In the middle of this binding site sits a phenylalanine, the only aromatic side chain the target offers here. Around it lie leucines, valines and alanines, and around those a ring of arginines with a few glutamates. A binder therefore has two jobs: covering greasy surface and answering charge. The target is a histidine kinase-like protein from Actinophytocola, and the binder is a minibinder of 64 residues. Every structure and every binding outcome described here is computed, not measured in a laboratory.

The target reads: MTLPFADPATLILPTADEPAPAVVRGWVRIELAAVPVVPRLRTAFVAEELVRNARQHGEPPFVLRVALDRSVSALRVYVEDCAPHSGGAWRTRGGLALVDGLSRGWGVERRVRAKTVWAEVPL
The starting binder reads: SEEKKEILSILDVLDKVSKQIPGDEEYNNWLKEHFAEFLPIDKGVEVDPEKASFKELYEKVEAL

Predicted structure:
Amino acid sequence: MTLPFADPATLILPTADEPAPAVVRGWVRIELAAVPVVPRLRTAFVAEELVRNARQHGEPPFVLRVALDRSVSALRVYVEDCAPHSGGAWRTRGGLALVDGLSRGWGVERRVRAKTVWAEVPL
Amino acid sequence: SEEKKEILSILDVLDKVSKQIPGDEEYNNWLKEHFAEFLPIDKGVEVDPEKASFKELYEKVEAL
């Protein structure tokens, strides 16, 4: 296997008090170590920014997942948080402009008690 | 050199985003610091993250 995962890699941030920037940064470095530098840089920024948005606009626990989607030759990044329903807190921040500029696409899936923001980074 | 061109394109995005929110110095420094921290893992580039400018980052990548 030439890529870092066959199954999604998962990081759980159980509280809002976690030093999430340092934890996410360290985790991403380990999990993406075998990924070529360009998709690795894009994915590192995307993952950390999605977590920053989740911490600013949602509630713990925060769940970061990164997975290889072979059907589209891309890394998929998912961040889930526990928010009742956020009418637009995710929309227009400098961070989401970053995600938009570094990913092939991104979106939001909302549930009654949680939301997931996802992004797709091409290999 | 294709890899270098793609890394420069990432810097272009960071620079563009930073200019959309020029008053958010903490966020803009975070963009530069994180780029500087992630790139050296494989390339051996050293940059002072507190003093980095986009010009310095471009110069470091061009030197790869």

That central residue is target Phe45. In the starting model, two binder helices cover the site. Helix 1 lays Ile10, Val13, Leu14 and Val17 along the target's greasy patches, including Leu41, Leu98 and Leu102. Helix 2 brings Trp30 and Phe35 to Phe45, while its acids, Glu37 and Asp42, form salt bridges with target arginines. Each design below is compared with the parent sequence, meaning the best design so far. Try to guess each outcome before reading it.

The first design carries K43Y, near the far end of helix 2. The binder's Lys43 has no lasting contact with the target. If I had to sum up K43Y in a word, it'd be better, as a prediction. Tyr43 now rests against target Val37, and binder Val13 gains contact with target Leu98, though binder Glu3 lets go of Val37. The likely reason is that an aromatic ring covers a greasy valine better than a charged lysine does. K43Y is carried forward into the parent sequence.

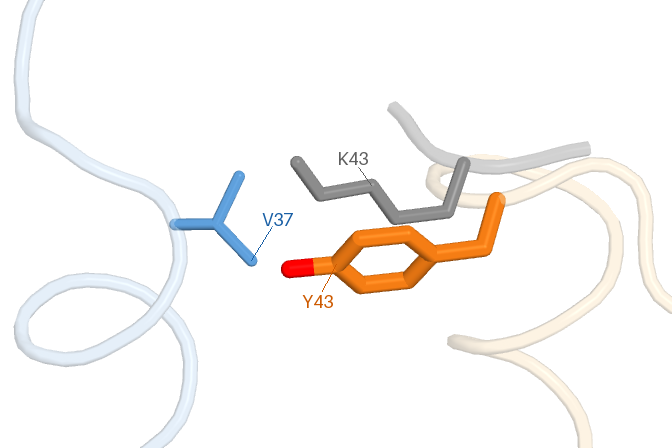
Close-up of K43Y beside target Val37, with the old side chain in gray, the new one in orange and the target's residues in blue. Each close-up shows one of several predicted models, with close polar atoms joined by dashes; the description keeps to bonds found in a majority of the models.

Next comes F38Y, also in helix 2. In the parent sequence, the binder's Phe38 nestles against target Val37 and Leu41. Following F38Y, this binder is predicted to bind the target more weakly, so the change is dropped. Tyr38 keeps Leu41 and touches target Arg29 and Ala44, but loses Val37, which binder Glu3 now contacts instead. The two side chains differ only by a hydroxyl, so the cost probably comes from placing a polar group in largely greasy surroundings.

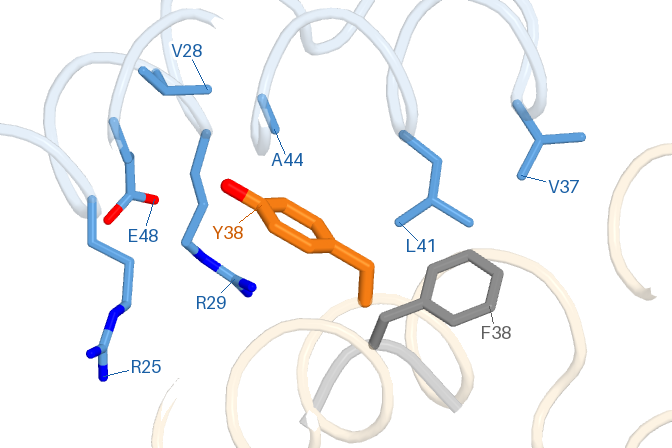
Close-up of F38Y, with target Arg25, Val28, Arg29, Val37, Leu41, Ala44 and Glu48 drawn.

The following design tests D42E. The binder's Asp42, late in helix 2, touches target Val37 and forms a salt bridge with target Arg40. Predicted affinity after D42E stands about level with that of the parent sequence, which stays as it is. Glu42 keeps both contacts, while binder Val13 loses its touch on target Leu98. Both side chains carry the same negative charge, which probably explains why so little changes.

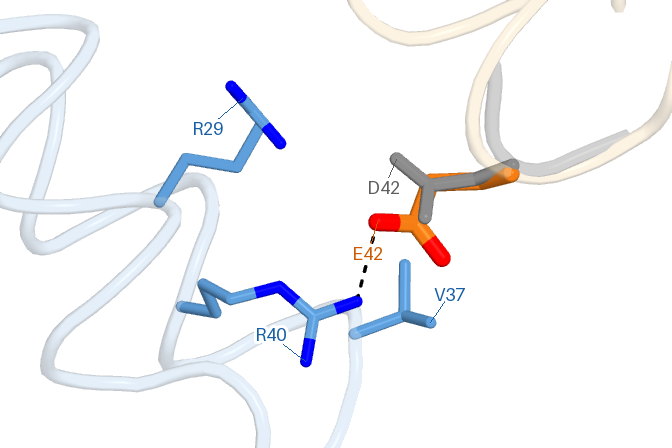
Close-up of D42E, with target Arg29, Val37 and Arg40 drawn.

The same position then takes D42P, which replaces the acid that touches Val37 and pairs with Arg40. Against the parent sequence, D42P is predicted to leave the binder a much poorer binder, and it is set aside. Pro42 has no lasting contact with the target. Elsewhere, binder Glu37 gains a salt bridge with target Arg29, but binder Ser9 loses its hydrogen bond to target Arg42. Proline has no charge to offer Arg40 and fits poorly within a helix, so either effect, or both, may be to blame.

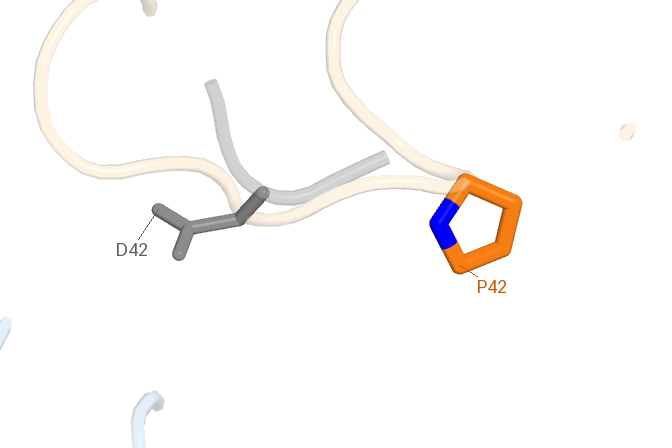
Close-up of D42P, with the old binder laid onto the new pose and no target residue close enough to be drawn.

L14V moves to helix 1, where the binder's Leu14 lies against target Phe45. If I had to sum up L14V in a word, it'd be neutral, or close to it, by the model's prediction. The parent sequence is kept. Val14 still meets Phe45, although binder Tyr27 no longer rests against target Glu49. The shorter side chain is still greasy, and that seems to be enough here.

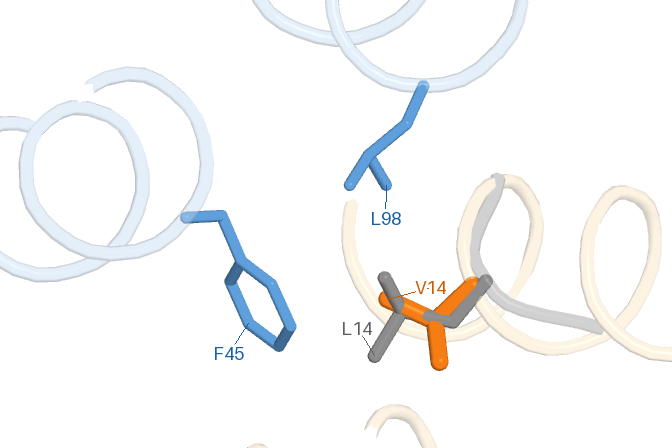
Close-up of L14V, with target Phe45 and Leu98 drawn.

I7W enlarges a side chain near the start of helix 1. The binder's Ile7 only grazes target Val38. Following I7W, this binder is predicted to bind the target far more weakly, so the change goes no further. Yet Trp7 touches more of the target than isoleucine did, reaching Val37, Val38 and Leu41. Meanwhile, binder Val13 loses Leu98, Phe35 loses Phe45 and Asp42 loses Val37. Tryptophan is much bulkier, and it may win its own contacts by disturbing the fit elsewhere.

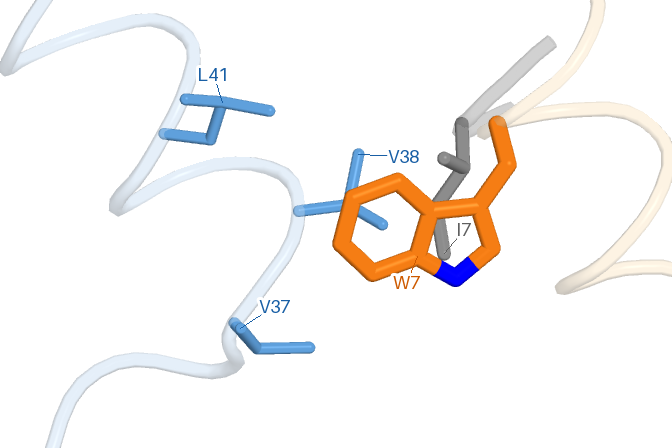
Close-up of I7W, with target Val37, Val38 and Leu41 drawn.

In V13T, the change falls in the middle of helix 1, where the binder's Val13 touches target Leu98, Gly101 and Leu102. Predicted affinity after V13T stands roughly level with that of the parent sequence, which remains in place. Thr13 holds on to Gly101 and Leu102 but not Leu98, and binder Ser9 loses its hydrogen bond to Arg42. Threonine is close to valine in size, which may be why its added polarity costs so little.

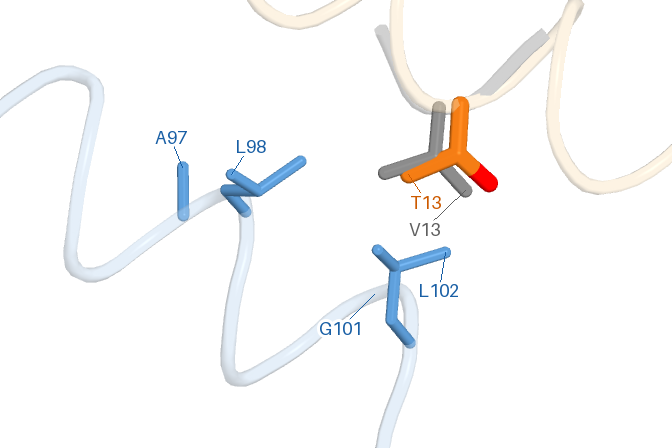
Close-up of V13T, with target Ala97, Leu98, Gly101 and Leu102 drawn.

E6L swaps an acid for a greasy side chain in helix 1. The binder's Glu6 lies against target Val38. Against the parent sequence, E6L is predicted to leave the binder essentially unchanged, and it is not carried forward. Leu6 makes the same contact with Val38, and binder Val13 loses Leu98. Leucine should suit a valine neighbor, but this contact probably contributes too little for the difference to show.

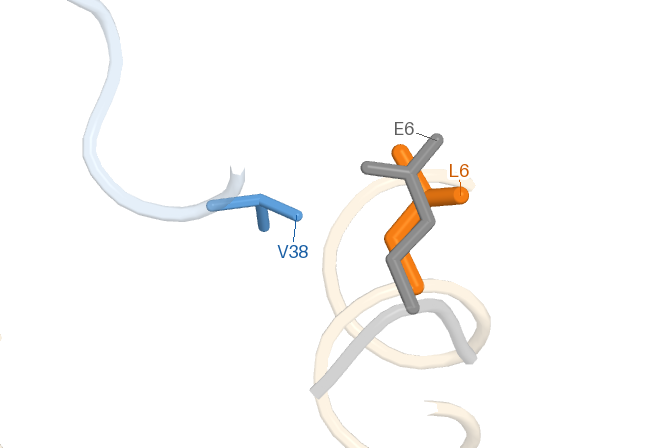
Close-up of E6L, with target Val38 drawn.

E26K reverses a charge at the start of helix 2. The binder's Glu26 sits near target Glu18, two negative charges that should repel each other. If I had to sum up E26K in a word, it'd be neutral, give or take, as far as the model predicts. The parent sequence stands. Lys26 escapes the clash of like charges but finds no lasting contact of its own, and binder Val13 again loses Leu98. Easing a repulsion may gain little when no firm attraction replaces it.

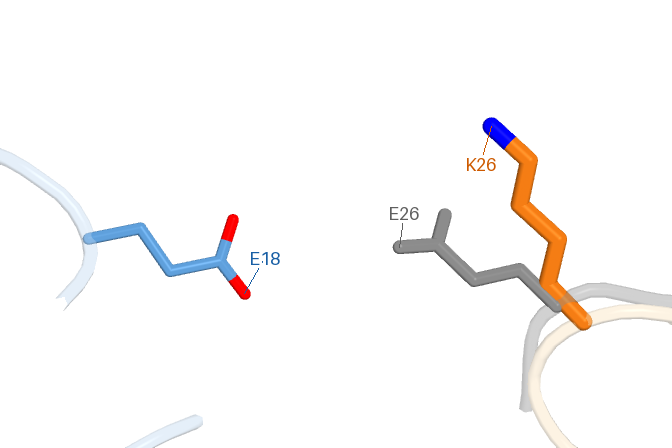
Close-up of E26K, with target Glu18 drawn.

I10Y returns to helix 1, where the binder's Ile10 is set among target Leu41, Arg42 and Leu102. Following I10Y, this binder is predicted to bind the target far more weakly, and the change is rejected. The model doesn't settle on a trustworthy placement for this design, so its contacts can't be read. Tyrosine is larger than isoleucine and carries a polar hydroxyl, and one or both may be unwelcome in this spot.

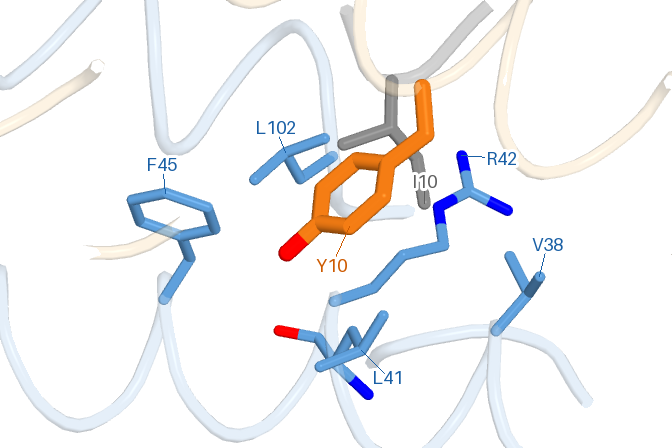
Close-up of I10Y, with target Val38, Leu41, Arg42, Phe45 and Leu102 drawn.

V13I revisits the binder's Val13, which touches target Leu98, Gly101 and Leu102, this time adding a little greasy bulk. Predicted affinity after V13I stands about level with that of the parent sequence, which is retained. Ile13 keeps Gly101 and Leu102 but not Leu98, and binder Ser9 again loses Arg42. These are the same contact changes that threonine brought, so this position seems to tolerate small shifts in both size and polarity.

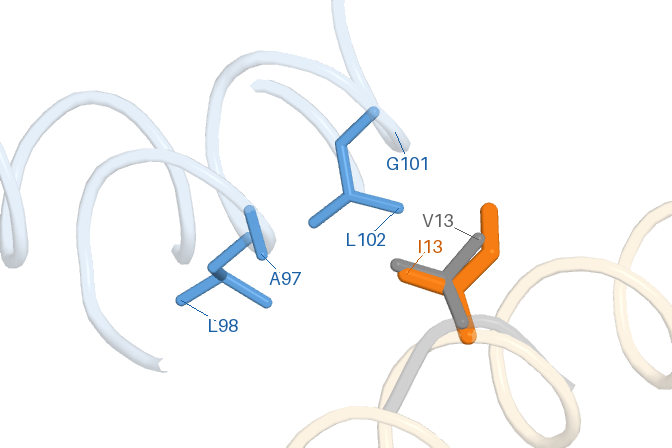
Close-up of V13I, with target Ala97, Leu98, Gly101 and Leu102 drawn.

P40K alters helix 2 at a residue, the binder's Pro40, that has no lasting contact with the target. Against the parent sequence, P40K is predicted to leave the binder a better binder, so it is carried forward alongside K43Y. Lys40 makes no lasting contact either, and two contacts disappear: binder Val13 with Leu98, and binder Phe35 with Phe45. The contacts, then, don't explain the gain. One possibility is that lysine suits a helix better than proline and steadies the binder itself.

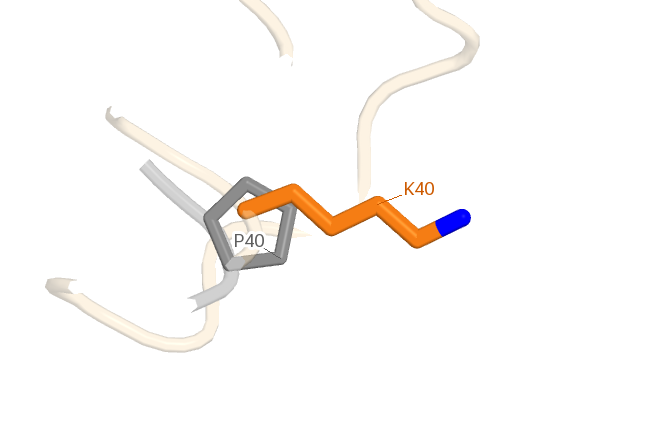
Close-up of P40K, with no target residue close enough to be drawn.

L14V now appears again, this time in the updated parent sequence, where the binder's Leu14 still lies against target Phe45. If I had to sum up L14V in a word here, it'd be neutral, or nearly so, in the model's prediction. The change is not kept. Val14 holds its place against Phe45, binder Phe35 regains that same residue, and binder Trp30 reaches target Pro21. As before, a smaller greasy side chain appears to serve about as well.

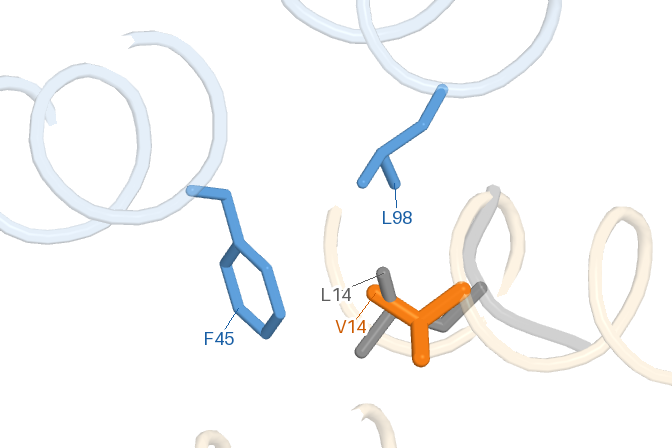
Close-up of L14V in the updated parent sequence, with target Phe45 and Leu98 drawn.

I41K puts a positive charge where the binder's Ile41, in helix 2, rests against target Arg29. Following I41K, this binder is predicted to bind the target about as strongly as before, and the parent sequence stays. Lys41 still lies along Arg29 despite the like charges. Lysine's long carbon chain may preserve enough contact to offset the repulsion.

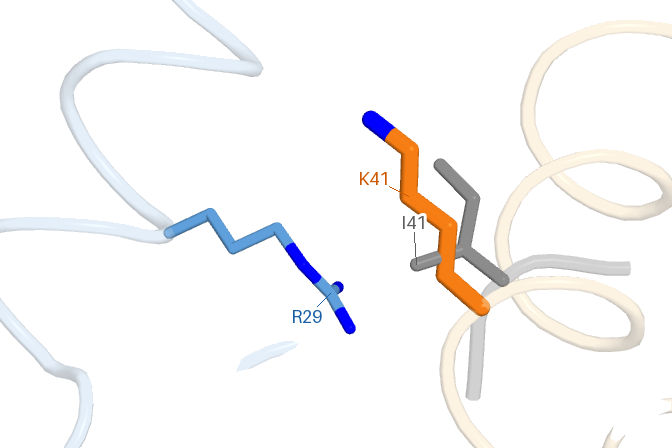
Close-up of I41K, with target Arg29 drawn.

F35W trades one aromatic side chain for a larger one in helix 2. The binder's Phe35 touches target Leu41. Predicted affinity after F35W stands about level with that of the parent sequence, which is unchanged. Trp35 meets both Leu41 and Phe45, but binder Trp30 lets go of Phe45. The larger ring may simply take over a contact that its neighbor already made.

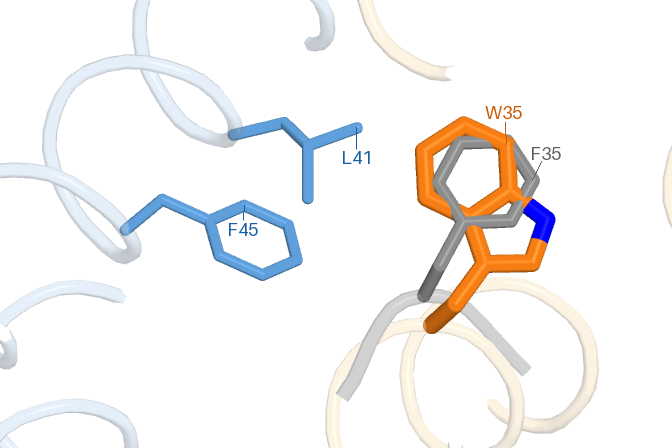
Close-up of F35W, with target Leu41 and Phe45 drawn.

Q20R lies toward the end of helix 1, where the binder's Gln20 brushes target Arg93, Gly94 and Ala97. Against the parent sequence, Q20R is predicted to leave the binder much the same, and it is not adopted. Arg20 only skims Ala97. With such slight contact before and after, the position probably has little influence on binding.

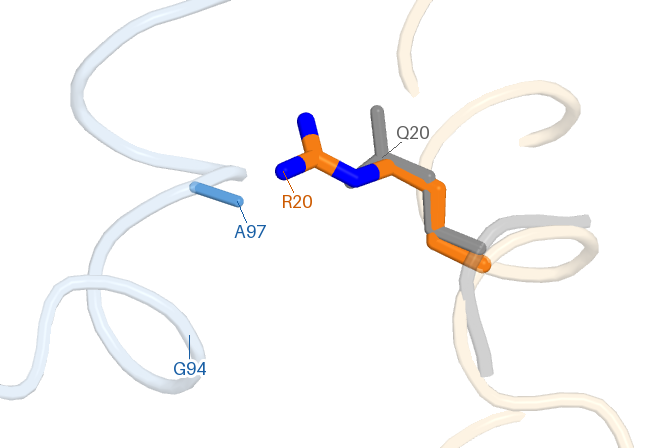
Close-up of Q20R, with target Gly94 and Ala97 drawn.

The overall best is therefore the starting binder with K43Y + P40K, predicted to bind far better than the start. In its model, Asp42 bridges both Arg29 and Arg40 of the target, Glu37 pairs with Arg25, and Tyr43 rests against Val37.

The best binder reads: SEEKKEILSILDVLDKVSKQIPGDEEYNNWLKEHFAEFLKIDYGVEVDPEKASFKELYEKVEAL

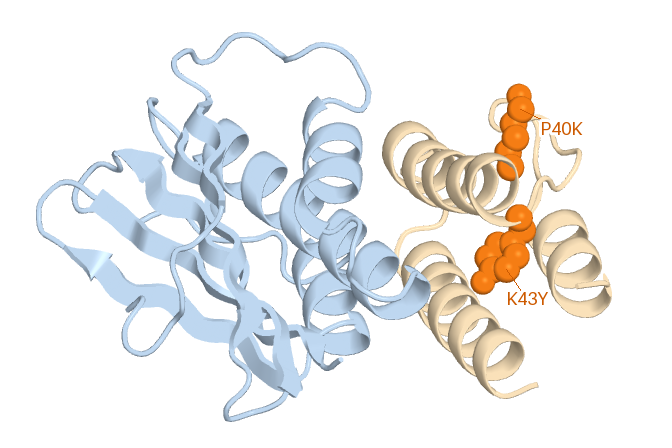
The whole final complex, with the target in pale blue, the binder in pale orange and the side chains that differ from the start shown as orange spheres.

What does this target want from a binder? The predictions favor a greasy stripe on helix 1. Binder position 10 does best with isoleucine facing Leu41 and Leu102, and tyrosine there is costly. Position 7 favors isoleucine over bulky tryptophan, even though tryptophan touches more of the target. Positions 13 and 14 also face greasy surface but are forgiving: valine, threonine and isoleucine score alike at 13, as do leucine and valine at 14.

On helix 2, the predictions favor phenylalanine over tyrosine at position 38, yet tyrosine over lysine at position 43, beside Val37. A hydroxyl is thus neither good nor bad in itself; its surroundings matter. Position 35 accepts either phenylalanine or tryptophan. Position 42 favors an acid to pair with Arg40, with aspartate and glutamate about equal and proline to be avoided. Lysine is also favored over proline at position 40, for reasons the contacts don't reveal. Tyr27, Trp30, His34 and Glu37 make substantial contacts in the final model, but no change tests them, so their importance remains an inference. Finally, counting contacts is a poor guide here: I7W gains several at its own position and fares badly, while P40K gains none and fares well.